# Tuning a Minibinder Against SecB

How can a small protein grip a surface where an exposed strand edge, hydrophobic patches and acidic side chains lie together? Backbone groups need hydrogen-bond partners, greasy patches need cover, and buried charges need compensation. The target here was the preprotein translocase subunit SecB from Coprobacillus cateniformis.

Target sequence: MLEYTIQDHEVIRNQFEVNQNNEHVNENLELDISGEIAVPTYDNNSNDIQVNIILTLGNDETRFKFLIETVTIISLLNQVSDIEQNCSDIAIQKTIETSNQILKIYNFNDITIPLPETASEIFES

Starting binder sequence: DDDEDDDDEEYELFVVSARPEFDPIPEDDDDEDEEEVEEIRRKNREAFRQFWEELREMFKKQREEMKKGKGKRITKRELRRRWRERRRNR

Co-folded model of the target and the binder:
Amino acid sequence: MLEYTIQDHEVIRNQFEVNQNNEHVNENLELDISGEIAVPTYDNNSNDIQVNIILTLGNDETRFKFLIETVTIISLLNQVSDIEQNCSDIAIQKTIETSNQILKIYNFNDITIPLPETASEIFES
Amino acid sequence: DDDEDDDDEEYELFVVSARPEFDPIPEDDDDEDEEEVEEIRRKNREAFRQFWEELREMFKKQREEMKKGKGKRITKRELRRRWRERRRNR
Repeated sequence: MLEYTIQDHEVIRNQFEVNQNNEHVNENLELDISGEIAVPTYDNNSNDIQVNIILTLGNDETRFKFLIETVTIISLLNQVSDIEQNCSDIAIQKTIETSNQILKIYNFNDITIPLPETASEIFES
Repeated sequence: DDDEDDDDEEYELFVVSARPEFDPIPEDDDDEDEEEVEEIRRKNREAFRQFWEELREMFKKQREEMKKGKGKRITKRELRRRWRERRRNR
């Protein structure tokens, strides 16, 4: 089991734009998740992993466009393989949680991005 | 302090991007549309499973590039600078 602490998780950008012009051609809200993961190349156990995640939902042709960018700083407590995968999954999960909270605040309660419980099950095996 | 400052330590950069398919889940119709909601949940779970697999493939390829010396690297100082720049207000 991966053991870690999240040293920092910050929203550094958040944009939400409702398309008021209306002739919404595309009703499908496409989700895009991209990330940049910085992993130390040396075995210094005090260095943290930094994960930047950008998540967008919708675009200019849908009823709204939502963007969030986060920075997550992760300290690993045990040695694991596939550090970049594990930290990416952690940061994406946190970013999705934050996004769902923001969407709820904007009264888009019928839009929930699924949390990656499957990622947790994958790590177990 | 200065010859082997931590700021010159290098990080390997991994970059991923993927578009999981997902459908919104209706929250108020638990009883009559249970089969429909469950089907949406199944589709979303499968889409995210495929998304995780896609990310794993991207990481695997980038790890192989790093073993060949072709990966992207960044110093700790530069990583800190980019982080401050993304905050813009600093």

The 90-residue binder laid one strand along a target strand and added two flanking helices. All structures and outcomes here were computed, not measured in an assay. Each mutant was compared with the parent sequence, meaning the best design so far. Mutated residues are always the binder's, and the partners they touch are the target's.

## Phenylalanine 14 to isoleucine, phenylalanine 48 to tyrosine

Phe14, on the pairing strand, packed against target Ile37, Val39 and Glu84, while helical Phe48 covered Leu31 and Pro114. These mutations were predicted to hurt binding greatly. Ile14 kept its backbone bond but packed only on Glu84. Tyr48 traded Leu31 for Pro116 and hydrogen-bonded to the Pro114 backbone. Lost hydrophobic cover at either position may have been responsible.

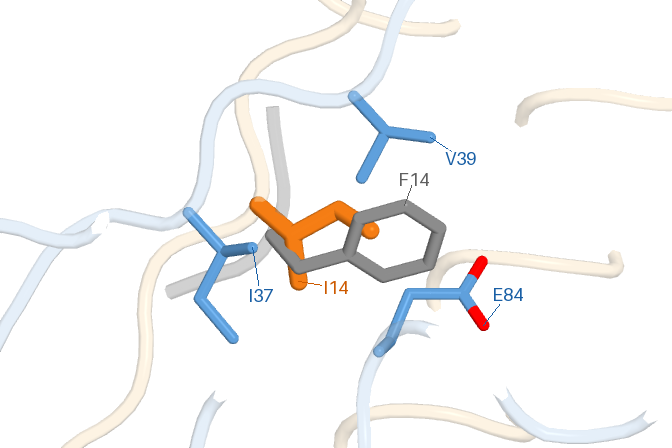
Phenylalanine 14 to isoleucine near Ile37, Val39 and Glu84, with the old side chain gray, the new orange and target residues blue. These views use one predicted model apiece and draw its polar contacts as dashes; a bond that most other predictions lack is treated as absent in the text.

## Arginine 63 to leucine, arginine 86 to lysine

Both helical arginines formed salt bridges, Arg63 with target Asp82 and Glu84, and Arg86 with Glu36 and Glu69. In a word, the prediction was worse. Leu63 scarcely reached Glu84, and Lys86 bridged only Glu69, probably leaving this acidic surface less well compensated.

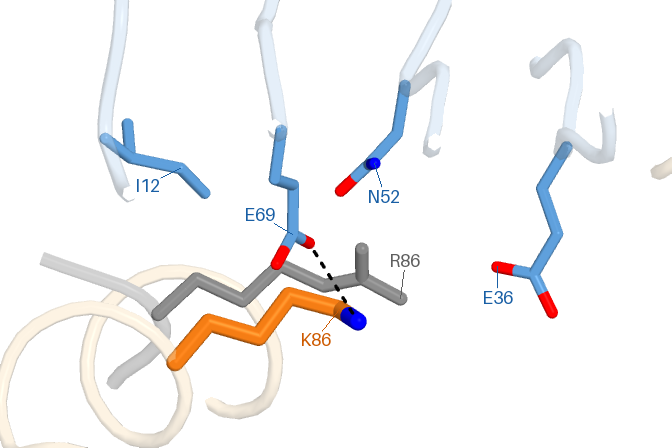
Arginine 86 to lysine near target Ile12, Glu36 and Glu69.

## Glutamate 12 to aspartate, proline 20 to leucine

On the strand, Glu12 paired with target Val39 and touched Thr41, while Pro20 rested on Leu31. The model expected improved binding, and this mutant became the parent sequence. Asp12 lost the Thr41 contact, but Leu20 gained backbone pairing with Leu31, as did binder Phe22 with Leu29. Proline lacks an amide hydrogen, so replacing it plausibly let the sheet extend, though neither mutation was tested alone.

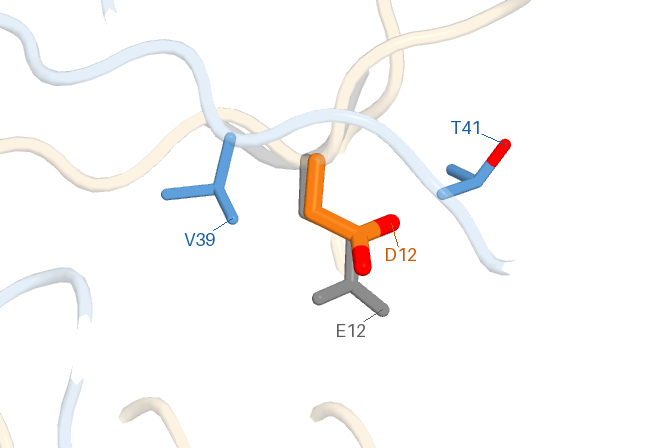
Glutamate 12 to aspartate near target Val39 and Thr41.

## Glutamate 9 to tryptophan, arginine 63 to isoleucine

Glu9, in a loop, touched target Asn44 and hydrogen-bonded to Asn45; Arg63 bridged Asp82 and Glu84. The modeled complex suggested looser binding. Trp9 lay against Asn44 and Ser46, Ile63 made no salt bridges, and binder Phe22 lost packing. A second setback with an uncharged residue 63 hinted that its charge mattered.

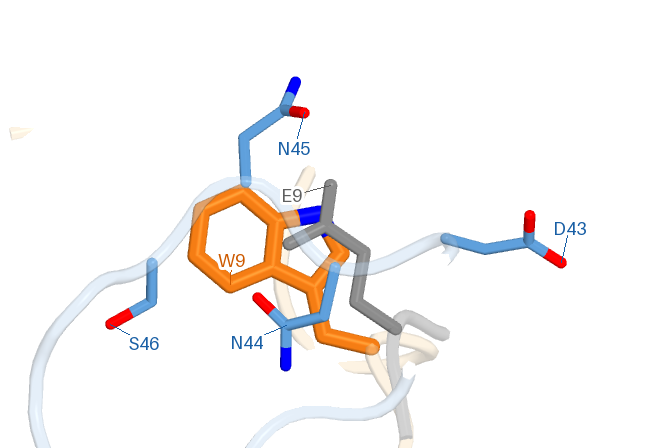
Glutamate 9 to tryptophan near target Asn44, Asn45 and Ser46.

## Phenylalanine 14 to tyrosine, phenylalanine 59 to leucine

Both rings touched target Ile37 and Glu84; Phe14 also reached Val39, and helical Phe59 reached Gln85 and Ser88. Of parent and mutant, neither was the clearly better predicted binder, so the parent stayed. Tyr14 preserved the ring's contacts. Leu59 kept only Glu84 and Gln85, apparently enough.

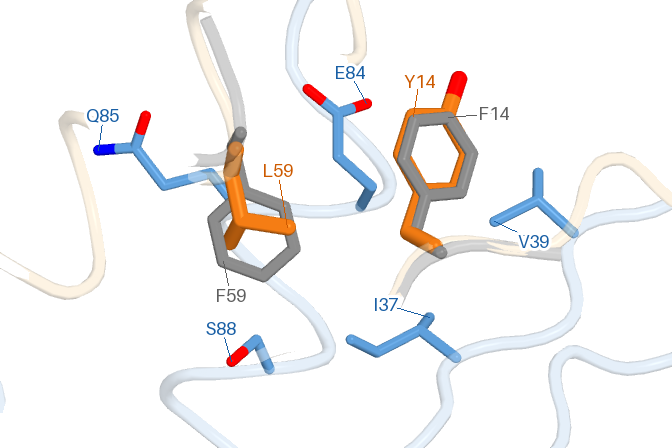
Phenylalanine 14 to tyrosine and phenylalanine 59 to leucine near target Ile37, Val39 and Glu84.

## Arginine 87 to lysine, arginine 90 to proline

Near the binder's end, Arg87 bridged target Glu10, and Arg90 hydrogen-bonded to the Ile12 backbone. The predicted interaction was essentially undisturbed. Lys87 only grazed Glu10 and Pro90 rested on Arg13, suggesting that the original bonds contributed little.

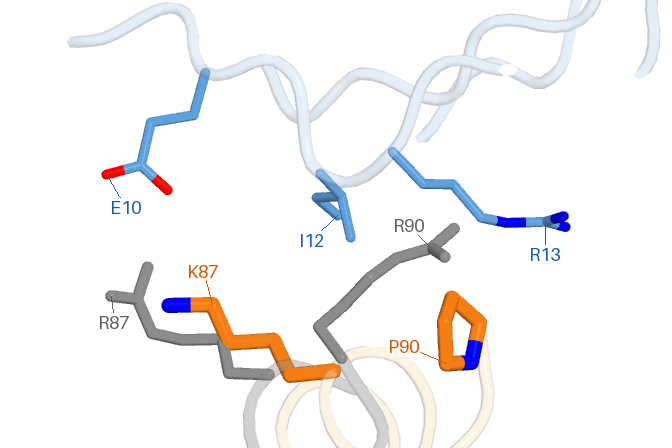
Arginine 87 to lysine and arginine 90 to proline near target Glu10, Ile12 and Arg13, with the old binder overlaid on the new pose.

## Arginine 56 to asparagine, leucine 79 to valine

From separate helices, Arg56 packed on target Gln85, and Leu79 on Ala38 and Gln50. This pair was predicted to hurt binding. Asn56 added a hydrogen bond to Gln85, but the shorter Val79 hardly reached its partners, which may have outweighed that gain.

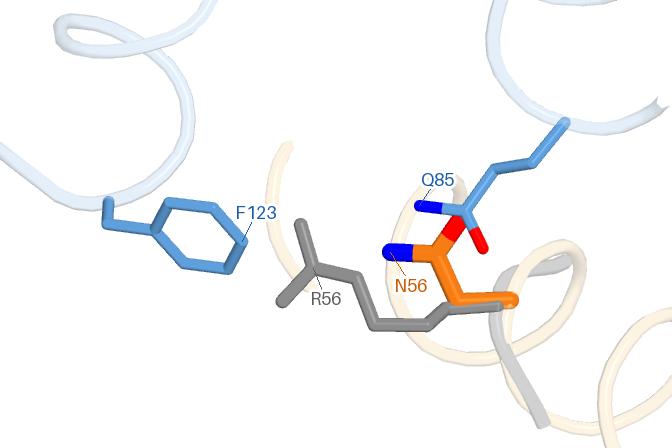
Arginine 56 to asparagine near target Gln85 and Phe123.

## Serine 17 to alanine, arginine 90 to glutamate

Ser17, on the strand, touched target Ser34, and Arg90 bonded to the Ile12 backbone. The computed verdict, in a word, was neutral. Both replacements only brushed the target, so neither original side chain seemed essential.

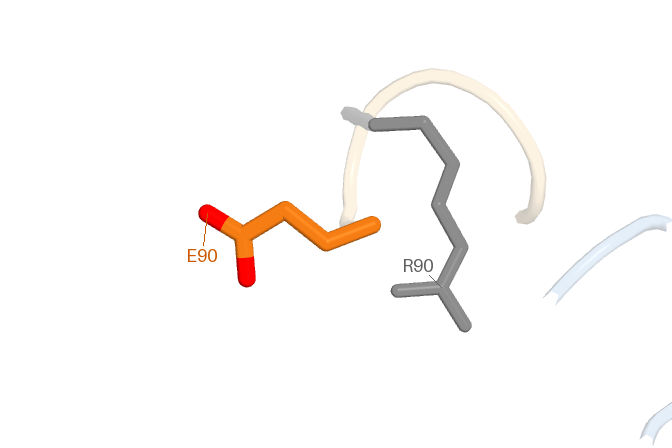
Arginine 90 to glutamate, with the old binder overlaid on the new pose and no target residue close enough to draw.

## Proline 26 to histidine, arginine 90 to tyrosine

Pro26, in a loop, grazed target Asp110, while Arg90 still bonded to Ile12. The model expected roughly unaltered binding. His26 hydrogen-bonded to Asp110, and Tyr90 packed on Ile12 and Arg13. Such peripheral contacts may gain little over contact with water.

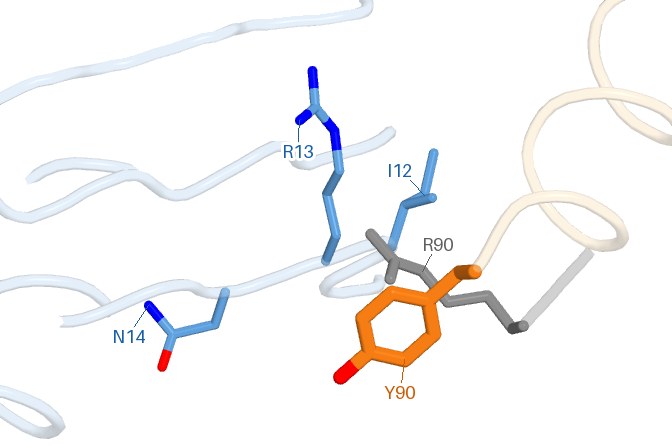
Arginine 90 to tyrosine near target Ile12 and Arg13.

## Tyrosine 11 to glycine, phenylalanine 59 to serine

Tyr11, early in the strand, covered target Ala38, Val39 and Pro40; Phe59 spanned Ile37, Glu84, Gln85 and Ser88. The modeled complex pointed to looser binding. Gly11 made only faint contact, Ser59 kept just Glu84, and binder Glu10 lost its pairing with Thr41. Stripping both rings probably cost packing, and flexible glycine may have frayed the strand.

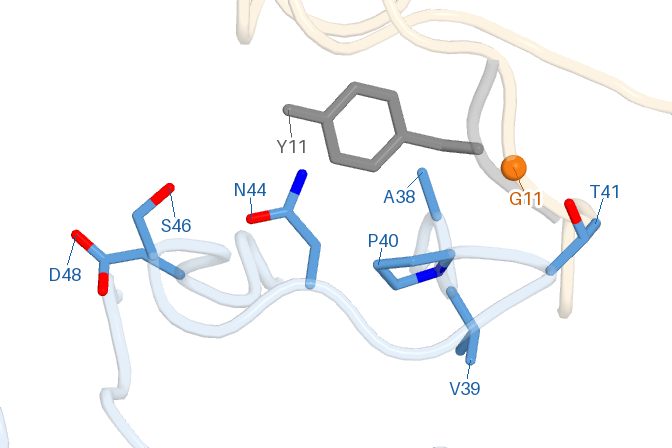
Tyrosine 11 to glycine near target Ala38, Val39, Pro40 and Thr41.

## Phenylalanine 14 to tyrosine, tryptophan 83 to glutamate

Phe14 lay against target Ile37, Val39 and Glu84, and helical Trp83 against Val71. Of the two designs, the mutant was the better predicted binder and became the parent sequence. Tyr14 kept the same contacts, while Glu83 hydrogen-bonded to Gln50 and Asn52, whose amides suit a carboxylate. Tyr14 had appeared in a neutral mutant, making Glu83 the likelier contributor, although it was never isolated.

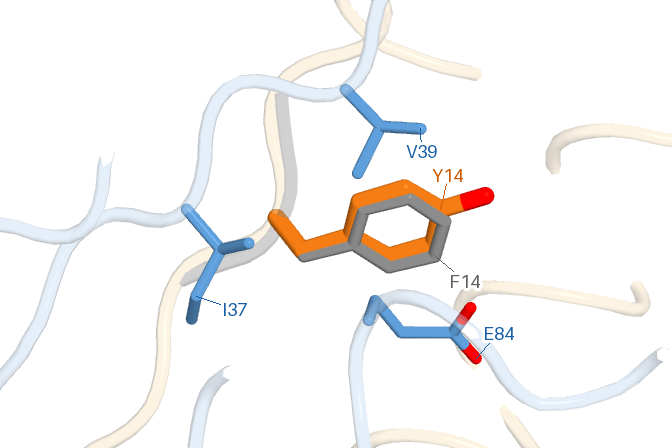
Phenylalanine 14 to tyrosine near target Ile37, Val39 and Glu84.

## Phenylalanine 22 to alanine, glutamate 83 to glycine

Phe22, ending the strand, nestled among target Leu29, Leu57, Ile113 and Pro114; Glu83 bonded to Gln50 and Asn52. These mutations undermined the predicted interaction. Ala22 retained only backbone pairing with Leu29, and Gly83 made no lasting contact. Either the vacated hydrophobic patch or the missing bonds could have been responsible.

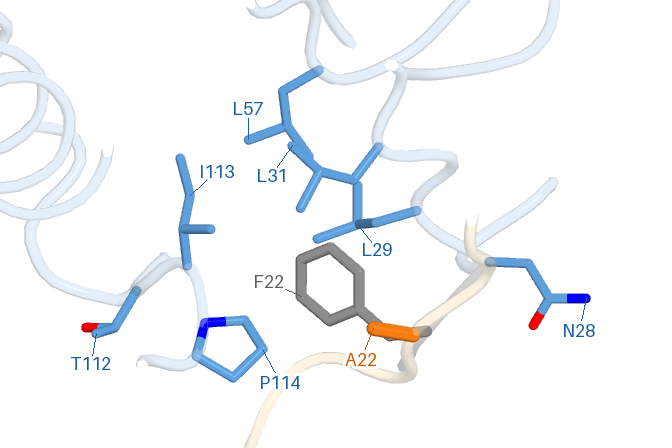
Phenylalanine 22 to alanine near target Leu29, Leu57, Ile113 and Pro114.

## Alanine 18 to glutamine, leucine 20 to methionine

Ala18 paired with target Ile33, while Leu20 paired with and packed on Leu31. This combination was predicted to leave binding about the same. Both replacements preserved those contacts, consistent with backbone pairing mattering more here than the exact side chain.

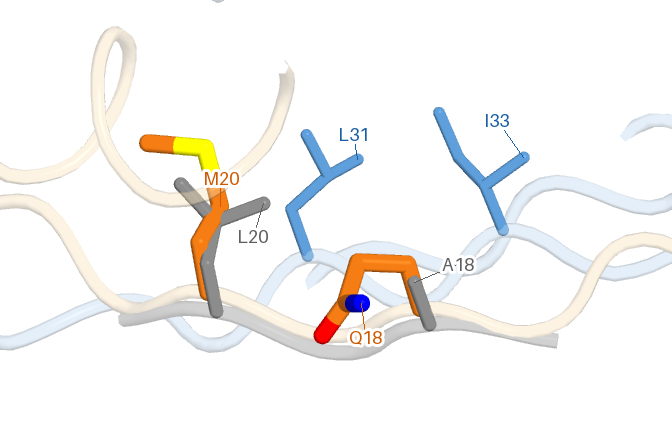
Alanine 18 to glutamine and leucine 20 to methionine near target Leu31 and Ile33.

## Glutamate 10 to leucine, lysine 60 to arginine

Glu10, opening the strand, made backbone bonds to target Thr41 and Asn44; helical Lys60 had no stable partner. Neutral best summed up the prediction. Leu10 lost Asn44 but kept the Thr41 pairing, probably the more important link, and Arg60 remained unengaged.

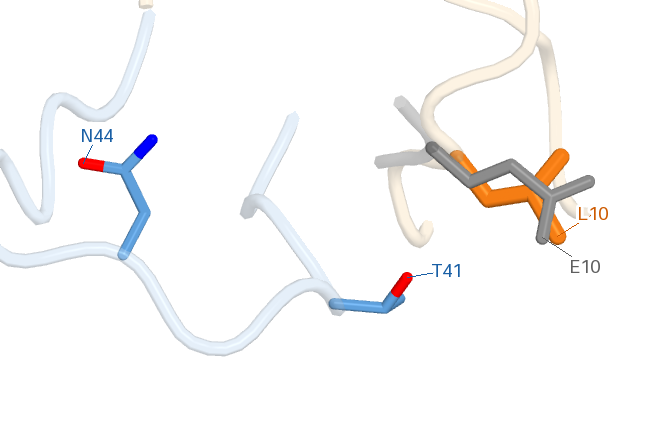
Glutamate 10 to leucine near target Thr41 and Asn44.

## Serine 17 to tryptophan, phenylalanine 22 to serine

Ser17 skimmed target Asp32, Ile33 and Ser34, while Phe22 covered the patch around Leu57. The model expected diminished binding. Trp17 packed on Ser34, but Ser22 kept only its pairing with Leu29. As with alanine, a small residue 22 probably left hydrophobic surface uncovered.

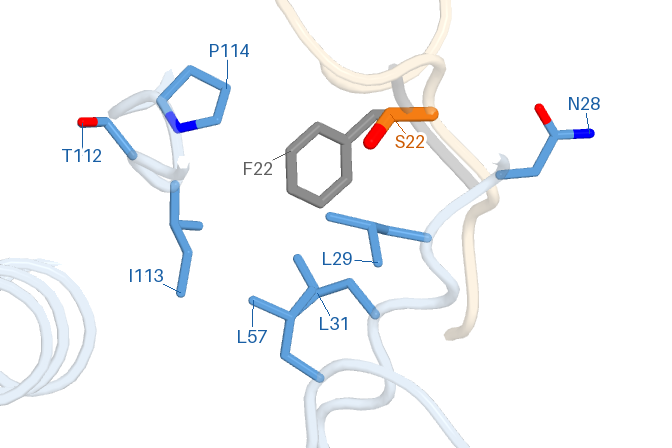
Phenylalanine 22 to serine near target Leu29, Leu57, Ile113 and Pro114.

## Glutamate 21 to tyrosine, tryptophan 52 to phenylalanine

Glu21, on the strand, touched target Asn28 near the like-charged Glu30; helical Trp52 packed on Asp89, Ile92 and Pro116. The modeled complex suggested little change in binding. Tyr21 hydrogen-bonded to Glu30, and Phe52 kept tryptophan's partners. Binder Glu83 lost its hydrogen bonds, perhaps offsetting the relief from repulsion.

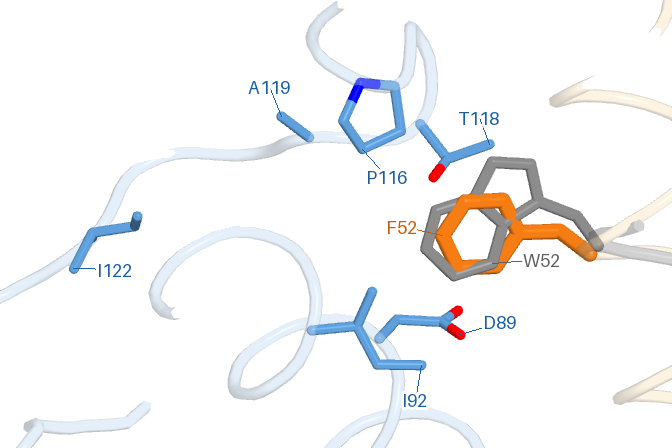
Tryptophan 52 to phenylalanine near target Asp89, Ile92 and Pro116.

## Aspartate 23 to threonine, phenylalanine 48 to tryptophan

Asp23, just past the strand, hydrogen-bonded to target Asn28, and Phe48 covered Leu31 and Pro114. Neither parent nor mutant stood out as the better predicted binder. Thr23 kept the bond, while Trp48 added Ile96, Pro116 and a bond to the Pro114 backbone. The contacts did not explain why this brought no gain.

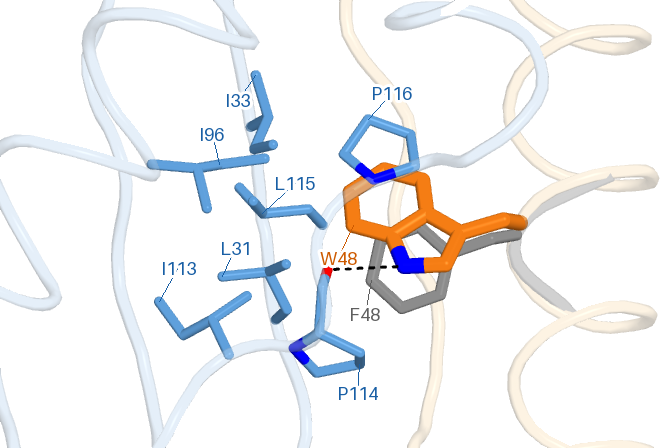
Phenylalanine 48 to tryptophan near target Leu31, Ile96, Pro114 and Pro116.

## Arginine 56 to histidine, phenylalanine 59 to leucine

Arg56 touched target Gln85, as did Phe59, which also reached Ile37, Glu84 and Ser88. These mutations left the predicted interaction largely undisturbed. His56 bonded to Asp89 and touched Ile122, while Leu59 again shed Ile37 and Ser88. A medium-sized hydrophobic residue seemed sufficient at 59.

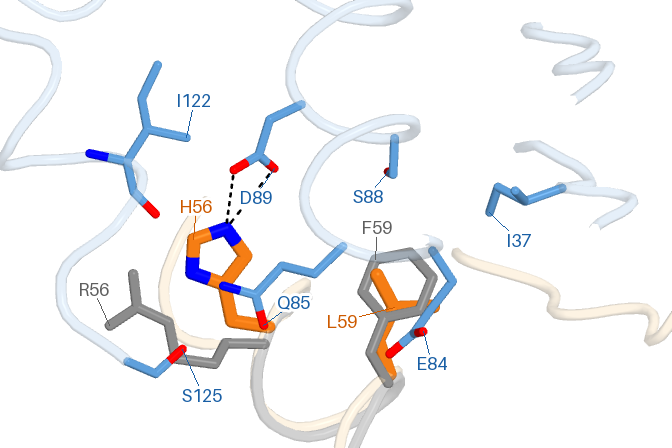
Arginine 56 to histidine and phenylalanine 59 to leucine near target Glu84, Gln85 and Asp89.

## Glutamate 10 to leucine, arginine 56 to histidine

Glu10 bonded to target Thr41 and Asn44, and Arg56 rested on Gln85. This pair was predicted to make little difference to binding. Leu10 preserved the Thr41 pairing and His56 again bonded to Asp89, suggesting that both substitutions were simply tolerated.

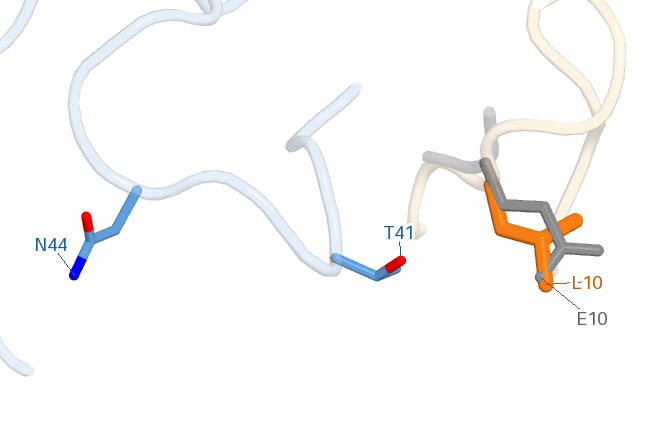
Glutamate 10 to leucine near target Thr41 and Asn44.

## What the target wants from a binder

The best design carried glutamate 12 to aspartate, phenylalanine 14 to tyrosine, proline 20 to leucine and tryptophan 83 to glutamate. It was predicted to bind far better than the starting design, with a confidently modeled interface.

Final binder sequence: DDDEDDDDEEYDLYVVSARLEFDPIPEDDDDEDEEEVEEIRRKNREAFRQFWEELREMFKKQREEMKKGKGKRITKRELRRRERERRRNR

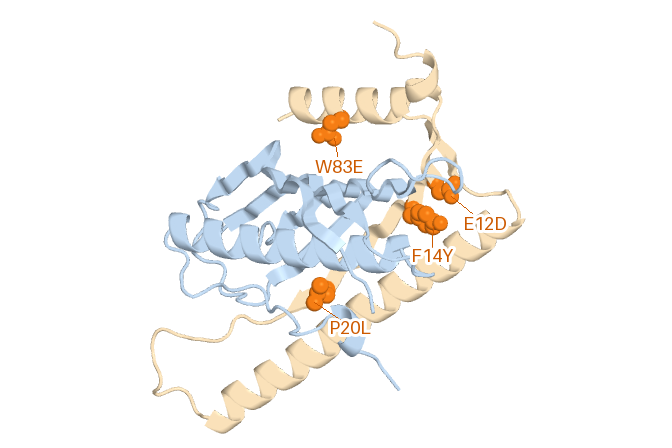
The final complex, with the target pale blue, the binder pale orange and the changed side chains as orange spheres.

The predictions favored a binder strand paired along the target from Leu29 to Thr41, with a backbone hydrogen-bond donor at position 20, as leucine or methionine supplied. They favored aromatic rings at binder positions 11, 14 and 22, phenylalanine or tryptophan at 48 and 52, and hydrophobic side chains of at least leucine's size at 59 and 79. Among polar residues, they favored arginines at 63 and 86 facing target acids, and glutamate at 83 facing Gln50 and Asn52.

Because mutations came in pairs, these preferences remained inferences. The predictions argued against proline within the pairing strand, shrinking the hydrophobic anchors and removing the charge at 63, while extra contacts at the periphery earned little.